Researcher: The target is a YCII-related domain-containing protein from Acidobacteriota: MLKADGLSWYAARNYIFAPKKPLVMSGYIFGILVRGPKWTPEETVETKKIQEGHMANINRLAQAGKLVLAGPFENGGARRGVFIFKVATLAEAQALTDTDPAVIAGRLRIELHRWSVPEGMLK

The starting antibody Fv, numbered sequentially along each chain, is: VH: QVQLVESGGGLVQPGGSLRLSCAASGLTISKNYMNWVRQAPGKGLEWVSVIRLAGLTNYADSVKGRFTISRHNSKNTLYLEMNSLRPEDTAVYYCARLGLLDSAGMDVWGQGTTVTVSS VL: DIQLTQSPSSLSASVGDRVTITCQASQDDDGTLNWYQQKPGKAPKLLIYDASKLHTGVPSRFSASGSGTDFTFTISSLQPEDIATYYCQHIRFSYDQWATFGGGTKVEIK

Backbone model:
Amino acid sequence: MLKADGLSWYAARNYIFAPKKPLVMSGYIFGILVRGPKWTPEETVETKKIQEGHMANINRLAQAGKLVLAGPFENGGARRGVFIFKVATLAEAQALTDTDPAVIAGRLRIELHRWSVPEGMLK
Amino acid sequence: QVQLVESGGGLVQPGGSLRLSCAASGLTISKNYMNWVRQAPGKGLEWVSVIRLAGLTNYADSVKGRFTISRHNSKNTLYLEMNSLRPEDTAVYYCARLGLLDSAGMDVWGQGTTVTVSS
Amino acid sequence: DIQLTQSPSSLSASVGDRVTITCQASQDDDGTLNWYQQKPGKAPKLLIYDASKLHTGVPSRFSASGSGTDFTFTISSLQPEDIATYYCQHIRFSYDQWATFGGGTKVEIK
């Protein structure tokens, strides 16, 4: 069973060994969700409400075609999960993360990186 | 055409307060990352603050707790409220737009307004 | 926080000379690196964004390159109207200290 670790070295090696023609790359913005400066461990009525808003915002961005993948890390810690955006710039991706109630409340921060993958590897 | 015009600069004593304004035309303040950047006499550029689309804000450490960036969307105007002013806050203050889709830089600037903090 | 070291702090060159300015970041970070021109008494003007992309309307004699911590800005053939101070700028969109400017490079004609 392959462990999912994003674009693993196994996937990258297969990509490098396989191509017989020029690769076409697609650009994305990779977001790592981390605990924000106002994160607290306790579950309260307020943190549950923020979490519900967070999930609703994920759905909204996905329906708009902007957020193409989202998922939590299974073993929780300071790093909470991954977002993958299909947008042109880091500035646009940051603007989208700013709409997240968890980011607004300071419970999450999203570290953004330019990310390229072979066309067709993500839809 | 796209234009940013700062106002509200002046002479103020240390410990005083001042509010700067930046009126925008040809662009919508609330749809852009709006910044304040300052330049002390004979010195380089220093980023001061940003207000982002959802109203989140960031501040340079040198002004945090003393300055507040805000906007009024229907007036299409950006503000910088400066409190507890010190001589080192003396500078020309620019407002600047960072566009989201067409550049990753500050591509529209005002002409600046001068703040002088001295006794 | 990221620090930007620009070199040199000033230079003099003749019309037609190739001019090179460097900007070194204190850490390798995935942000955007921009270059600005500021003429005396004027607001800054964006020349280059995202390390190497020429802003609309900027003459082709201006160029830039770099990645990681080392960035270079070049004027291929210095013109009299290029007398100005040039600044690099880094933006880290995900961080509290959002933007940083380099110290500037004053360019003069001999």
């Amino acid at each position: 069973m392959l462990k999912a670790d994003g674009l693993s070295w196994y996937a990258a090696r297969n990509y490098i060994f396989a191509p017989k023609k020029p690769l076409v790359m697609s650009g994305y913005i990779f977001g790592i969700l981390v605990r924000g400066p106002k994160w607290t461990p306790e579950e309260t009525v307020e943190t549950k409400k923020i979490q519900e808003g967070h999930m609703a915002n994920i759905n909204r961005l996905a329906q708009a075609g902007k957020l193409v993948l989202a998922g939590p890390f299974e073993n929780g810690g300071a790093r909470r999960g991954v977002f993958i955006f299909k947008v042109a710039t880091l500035a646009e991706a940051q603007a989208l993360t700013d709409t997240d109630p968890a980011v607004i409340a300071g419970r999450l921060r999203i570290e953004l990186h330019r990310w390229s993958v072979p066309e067709g590897m993500l839809k | 055409q796209v234009q940013l015009v700062e106002s509200g600069g002046g002479l103020v004593q240390p410990g005083g307060s001042l509010r700067l304004s930046c009126a925008a035309s040809g662009l919508t303040i609330s749809k852009n990352y709006m910044n304040w950047v300052r330049q002390a006499p004979g010195k380089g550029l220093e980023w001061v603050s940003v207000i982002r689309l959802a109203g989140l804000t960031n501040y340079a450490d040198s002004v945090k707790g003393r300055f507040t960036i805000s906007r009024h969307n229907s007036k299409n105007t950006l503000y910088l409220e400066m409190n507890s002013l010190r001589p080192e806050d003396t500078a020309v203050y620019y407002c600047a737009r960072l566009g989201l889709l067409d550049s990753a830089g500050m591509d529209v600037w005002g002409q600046g307004t001068t703040v002088t903090v001295s006794s | 926080d990221i620090q930007l070291t620009q070199s040199p702090s000033s230079l003099s060159a003749s019309v037609g000379d190739r001019v090179t300015i460097t900007c070194q970041a204190s850490q390798d970070d995935d942000g955007t690196l921009n270059w600005y021109q500021q003429k005396p008494g004027k607001a800054p003007k964006l020349l280059i964004y995202d390390a190497s992309k020429l802003h609309t309307g900027v003459p082709s004699r201006f160029s830039a390159s770099g990645s990681g911590t080392d960035f270079t800005f070049t004027i291929s053939s210095l013109q009299p109207e290029d007398i100005a101070t040039y600044y690099c700028q880094h933006i880290r969109f995900s961080y509290d200290q959002w933007a940083t400017f380099g110290g500037g490079t004053k360019v003069e004609i001999k």

Modeller: All structures and binding outcomes here are computer predictions, not measurements.

Researcher: In the first round, does heavy Y33A/L56E improve, impair or maintain binding?

Modeller: It likely impairs it severely, and no reliable pose emerges. Heavy Y33 hydrogen-bonds to the backbone of target A91 and A95, while heavy L56 rests against target D98. Alanine removes the ring and hydroxyl, and glutamate brings like charge toward D98. Either could be responsible.

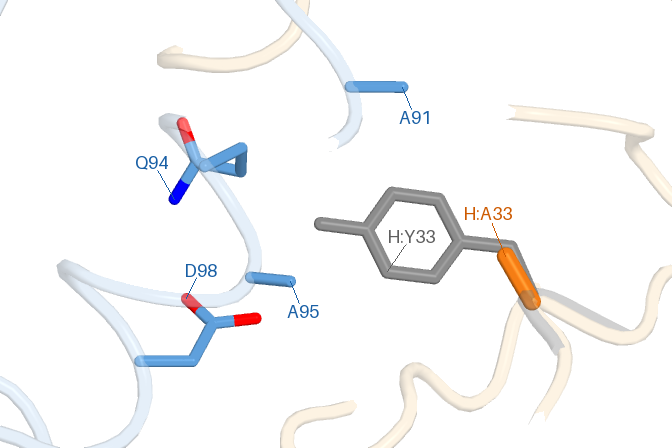
Heavy Y33A overlaid on the earlier pose near target A91, Q94, A95 and D98, with the old side chain gray, the new orange and the target blue. Throughout, dashed lines are the polar contacts of just the one model drawn; a bond that most other predictions lack is treated as absent in the text.

Researcher: Does the binder attach better after heavy L100I?

Modeller: Yes, it is predicted to attach better. Isoleucine keeps the backbone hydrogen bond to target T89 and adds packing against A91 and A95, though heavy Y33 and L101 lose some packing. Its branching probably fits those small helix residues. This becomes the working design.

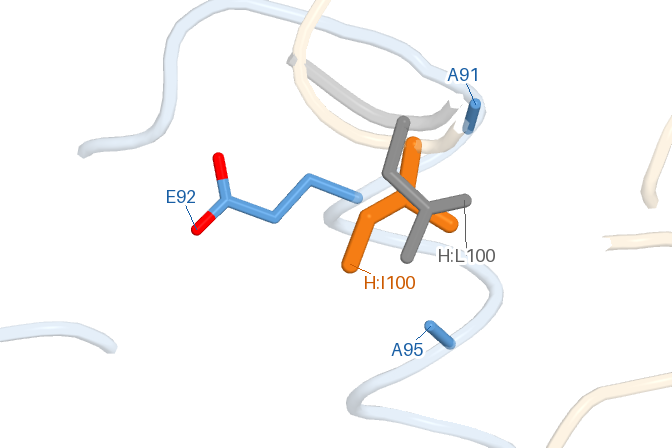
Heavy L100I beside target A91, E92 and A95.

Researcher: Is heavy R52S likely to strengthen binding?

Modeller: No, it probably weakens it greatly. Arginine's salt bridge to target D98 becomes a serine hydrogen bond. Heavy Y33 also bonds to D98 now, but neutral partners apparently cannot replace the positive charge.

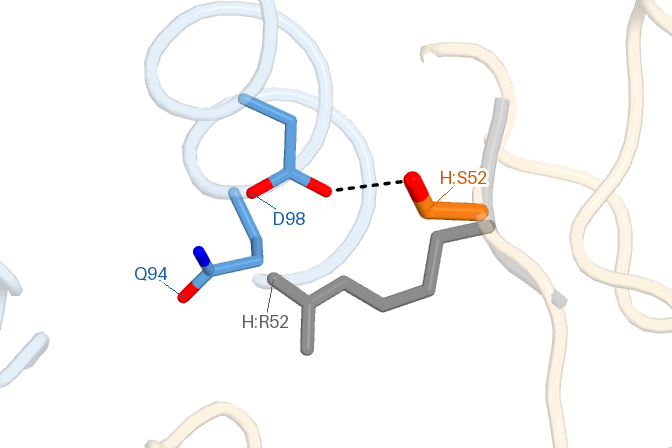
Heavy R52S with target Q94 and D98.

Researcher: How is binding affected by light D30S?

Modeller: Hardly at all in the prediction, so aspartate stays. Serine gives up the salt bridge and backbone bond to target R114, but still touches H113 and bonds to the backbone of L112. That salt bridge seems dispensable.

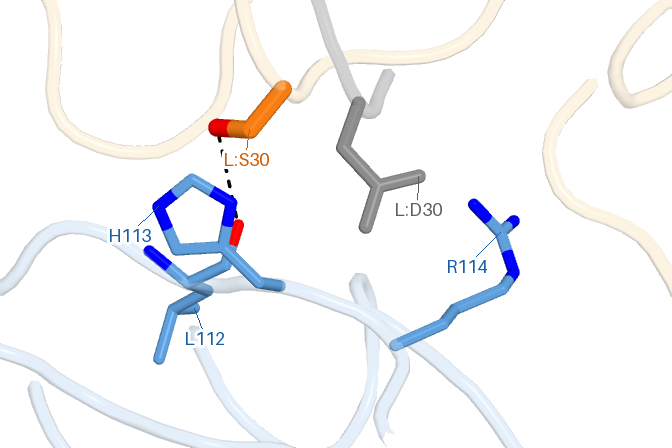
Light D30S with target L112, H113 and R114.

Researcher: Is the light T32S variant predicted to be the better binder?

Modeller: No, it is predicted comparable and is not kept. Both residues only graze target L90 and R114, so threonine's methyl probably contributes little.

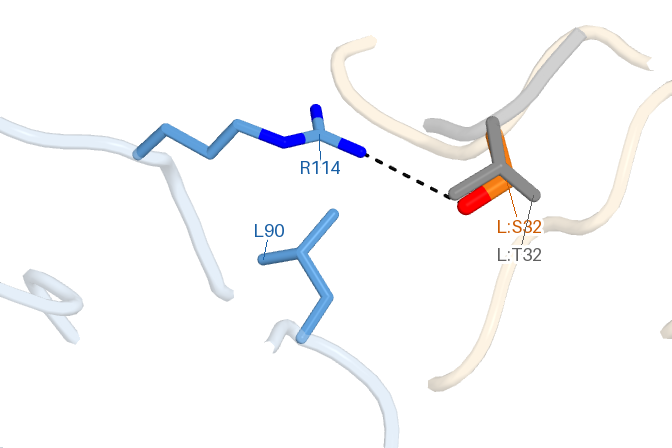
Light T32S near target L90 and R114.

Researcher: Is heavy Y33W/I100L with light G31D/S94H an upgrade over the working design?

Modeller: No, it is a steep predicted downgrade, with no dependable pose. Tryptophan lacks the hydroxyl of heavy Y33, and leucine undoes the earlier gain. Light G31 and S94, bonded to target R114 and I110 respectively, both grow larger. Crowding is plausible, but no single change can be blamed.

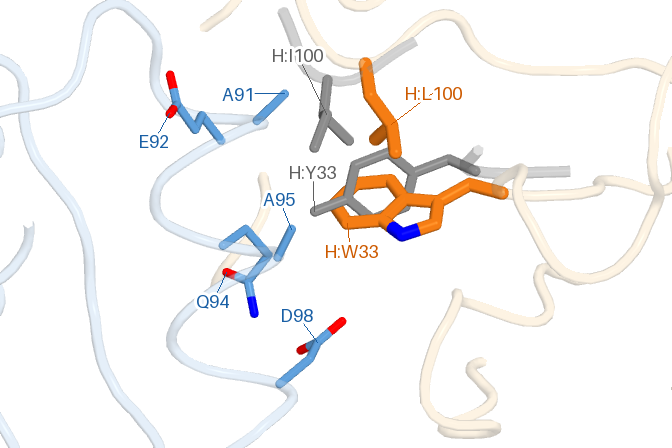
Heavy Y33W/I100L with target A91, E92, Q94, A95 and D98.

Researcher: What is your estimate for heavy L56E with light D30N/G31I/D50Q?

Modeller: It likely impairs binding badly, and the complex cannot be placed with confidence. Light D30 and D50 both lose the charge that pairs with target R114, and light G31, whose backbone bonds to that arginine, gains bulk. Heavy L56E again puts an acid where leucine touches target D98. Their separate effects are unknown.

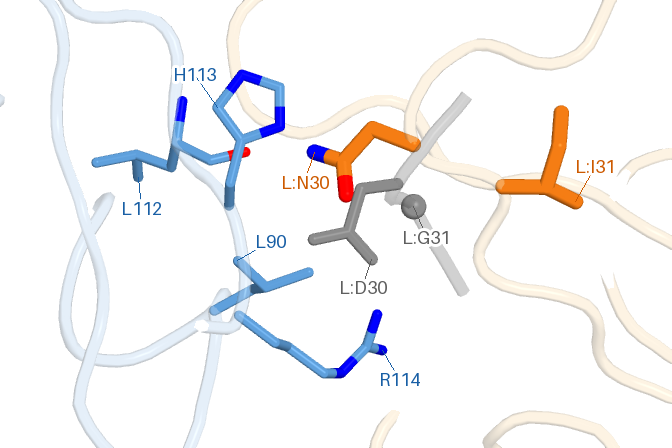
Light D30N/G31I overlaid on the earlier pose near target L90, L112, H113 and R114.

Researcher: Does light D30E/W98V make the binder attach better?

Modeller: Yes, predicted attachment improves, and both changes join the working design. The longer glutamate trades aspartate's bonds to target R114 for a hydrogen bond to H113. Neither residue at light 98 contacts the target steadily. Heavy Y33 also shifts its bonding from target A91 to D98, and heavy R52 meets Q94. The credit belongs to the pair.

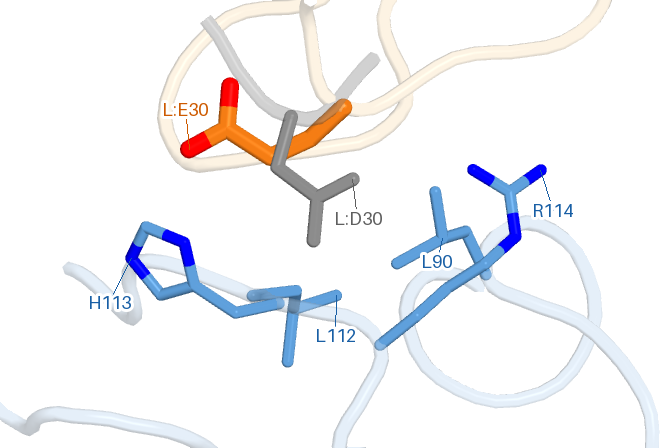
Light D30E with target L90, L112, H113 and R114.

Researcher: Is heavy R52T likely to strengthen binding?

Modeller: No, it probably weakens it sharply. Arginine lies against target Q94 and forms a salt bridge with D98, whereas threonine scarcely reaches D98. As with serine, the missing length and charge are the likely cause.

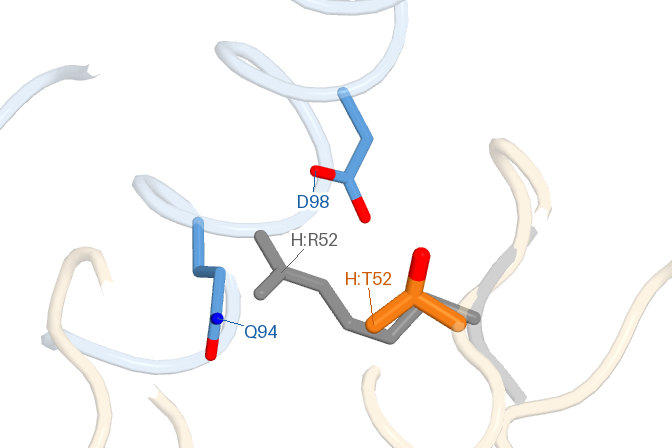
Heavy R52T with target Q94 and D98.

Researcher: How does light D29E/G31D/F93L/Y95F affect binding?

Modeller: Very negatively, by prediction. Light 29 stays clear of the target, and leucine at light 93 still meets target L90, A91 and Q94. However, light D31 loses glycine's backbone bond to target R114. Light F95 retains target R109 and gains E111, but loses V34 and the backbone pairing with I110. These losses may matter, though none is isolated.

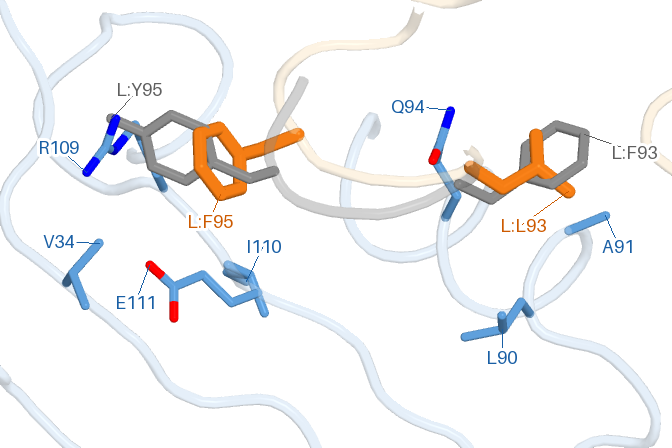
Light F93L/Y95F with target V34, L90, A91, Q94, R109, I110 and E111.

Researcher: Is heavy R52H/L56T with light D96E/Q97Y predicted to bind better?

Modeller: No, it is predicted far worse, without a trustworthy pose. Heavy R52 and L56 both contact target D98, while light D96 and Q97 only brush the target. Histidine is shorter than arginine and mostly neutral, which fits the earlier losses at heavy 52, but the other changes may contribute.

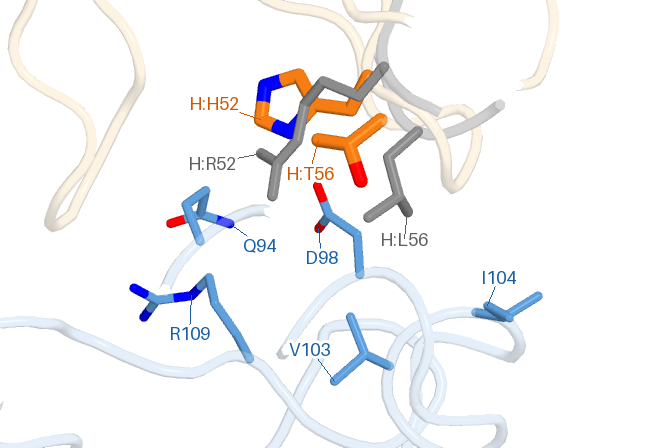
Heavy R52H/L56T with target Q94, D98, V103, I104 and R109.

Researcher: Is light E30Y/Y95K an upgrade?

Modeller: No, it is a sideways move in the prediction, and is not adopted. Light Y30 still touches target H113 but loses the hydrogen bond. Light K95 preserves the packing with target V34 and R109 and the backbone pairing with I110, and adds a salt bridge to E111. Gain and loss may cancel.

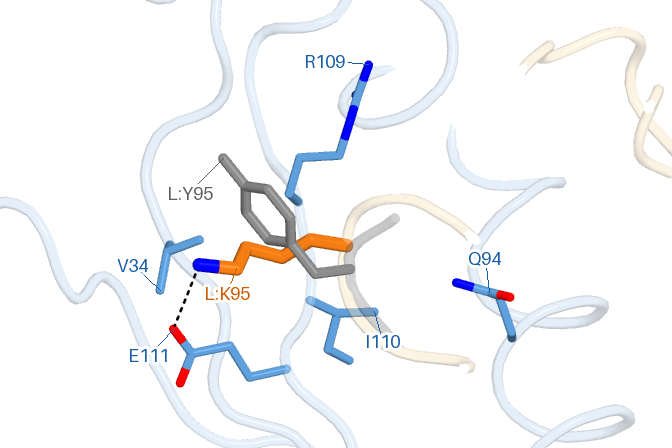
Light Y95K with target V34, Q94, R109, I110 and E111.

Researcher: Does heavy A54G/D102V/G105A with light H55Y improve, impair or maintain binding?

Modeller: It likely improves it, and all are carried forward. Glycine at heavy 54 gives up packing against target I104, and the other changed positions make no steady target contact, so direct contacts do not explain the gain. The loops may settle differently: heavy Y33 and light S94 now bond to target Q94, and light Y95 reaches P37, while bonds to target L112 and R114 are lost.

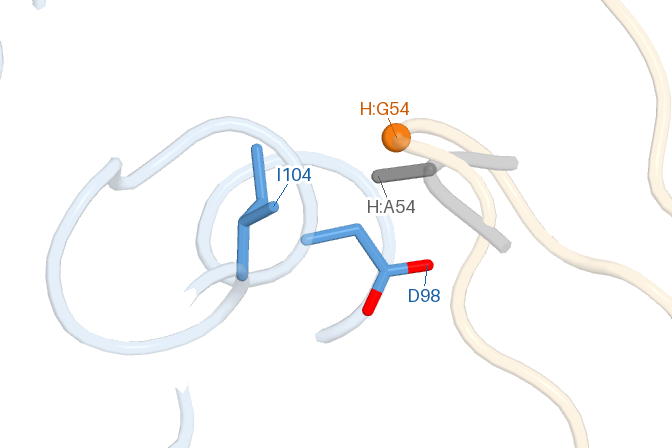
Heavy A54G near target D98 and I104.

Researcher: Does the binder attach better with light Q97M?

Modeller: No, it is expected to attach about as before, so glutamine stays. Methionine loses the hydrogen bond to target Q94 and only skims it, suggesting that this bond adds little.

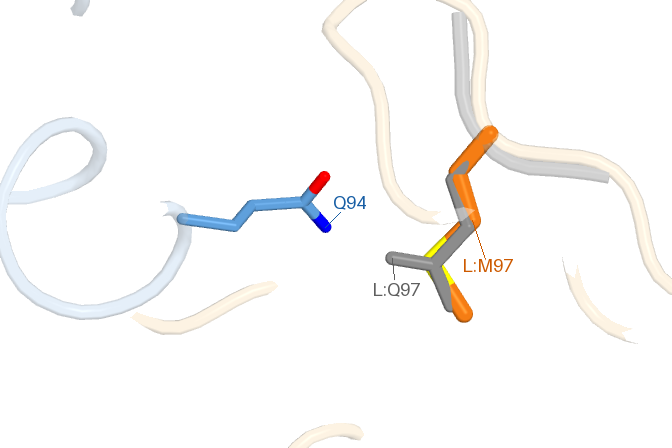
Light Q97M beside target Q94.

Researcher: Is light Y95D likely to strengthen binding?

Modeller: No, it probably weakens it greatly. Tyrosine lies against target P37, V103 and R109, while aspartate makes no lasting contact. Heavy Y33 and R52 also lose contacts with target Q94. Since lysine is tolerated here alongside another change, reach and a nonpolar surface may matter more than the ring itself.

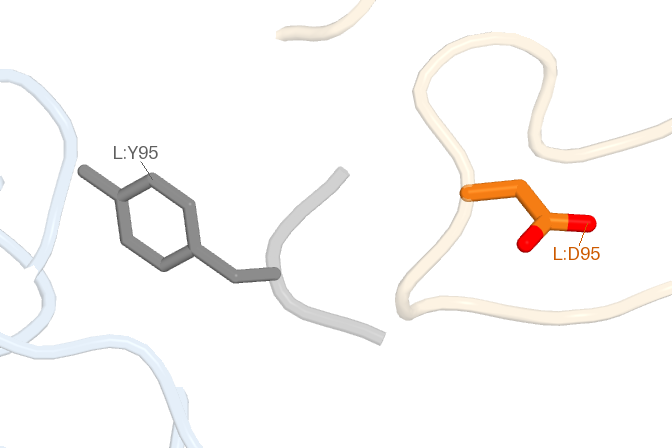
Light Y95D, with the earlier binder overlaid on the new pose and no target residue close enough to draw.

Researcher: Which design is best overall?

Modeller: The working design, with heavy A54G/L100I/D102V/G105A and light D30E/H55Y/W98V. It has a confident modelled interface and is predicted to bind far better than the start.

Its sequence is: VH: QVQLVESGGGLVQPGGSLRLSCAASGLTISKNYMNWVRQAPGKGLEWVSVIRLGGLTNYADSVKGRFTISRHNSKNTLYLEMNSLRPEDTAVYYCARLGILVSAAMDVWGQGTTVTVSS VL: DIQLTQSPSSLSASVGDRVTITCQASQDDEGTLNWYQQKPGKAPKLLIYDASKLYTGVPSRFSASGSGTDFTFTISSLQPEDIATYYCQHIRFSYDQVATFGGGTKVEIK

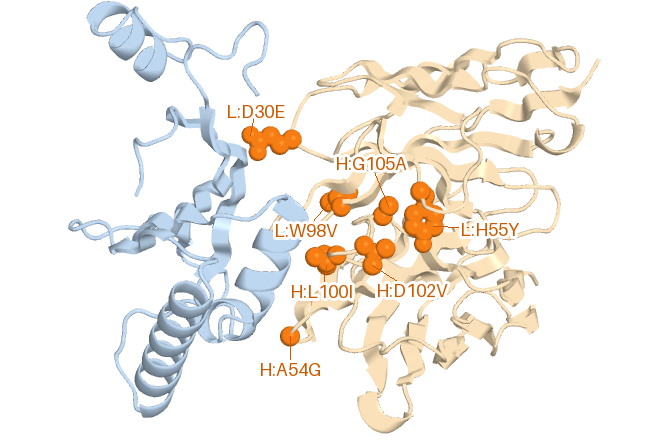
The final complex, with the target pale blue, the binder pale orange and side chains that differ from the start as orange spheres.

Researcher: What does this target want from a binder?

Modeller: The predictions favor a grip centered on the target helix from L90 to D98. Heavy 52 needs arginine's reach and charge for target D98. Heavy 100 prefers isoleucine to leucine against target A91 and A95, and light 95 wants a long side chain that can pack along target R109.

With less direct evidence, they favor tyrosine at heavy 33 for bonding to target Q94 and D98, leucine at heavy 56, and a hydrophobic residue at light 93 against target L90 and A91. Glutamate at light 30 suits target H113, although that position appears flexible, as do light 32 and 97.

They argue against short polar residues at heavy 52 and aspartate at light 95. Glutamate at heavy 56 and replacements for glycine at light 31 also look risky, though both appear only in combination with other changes.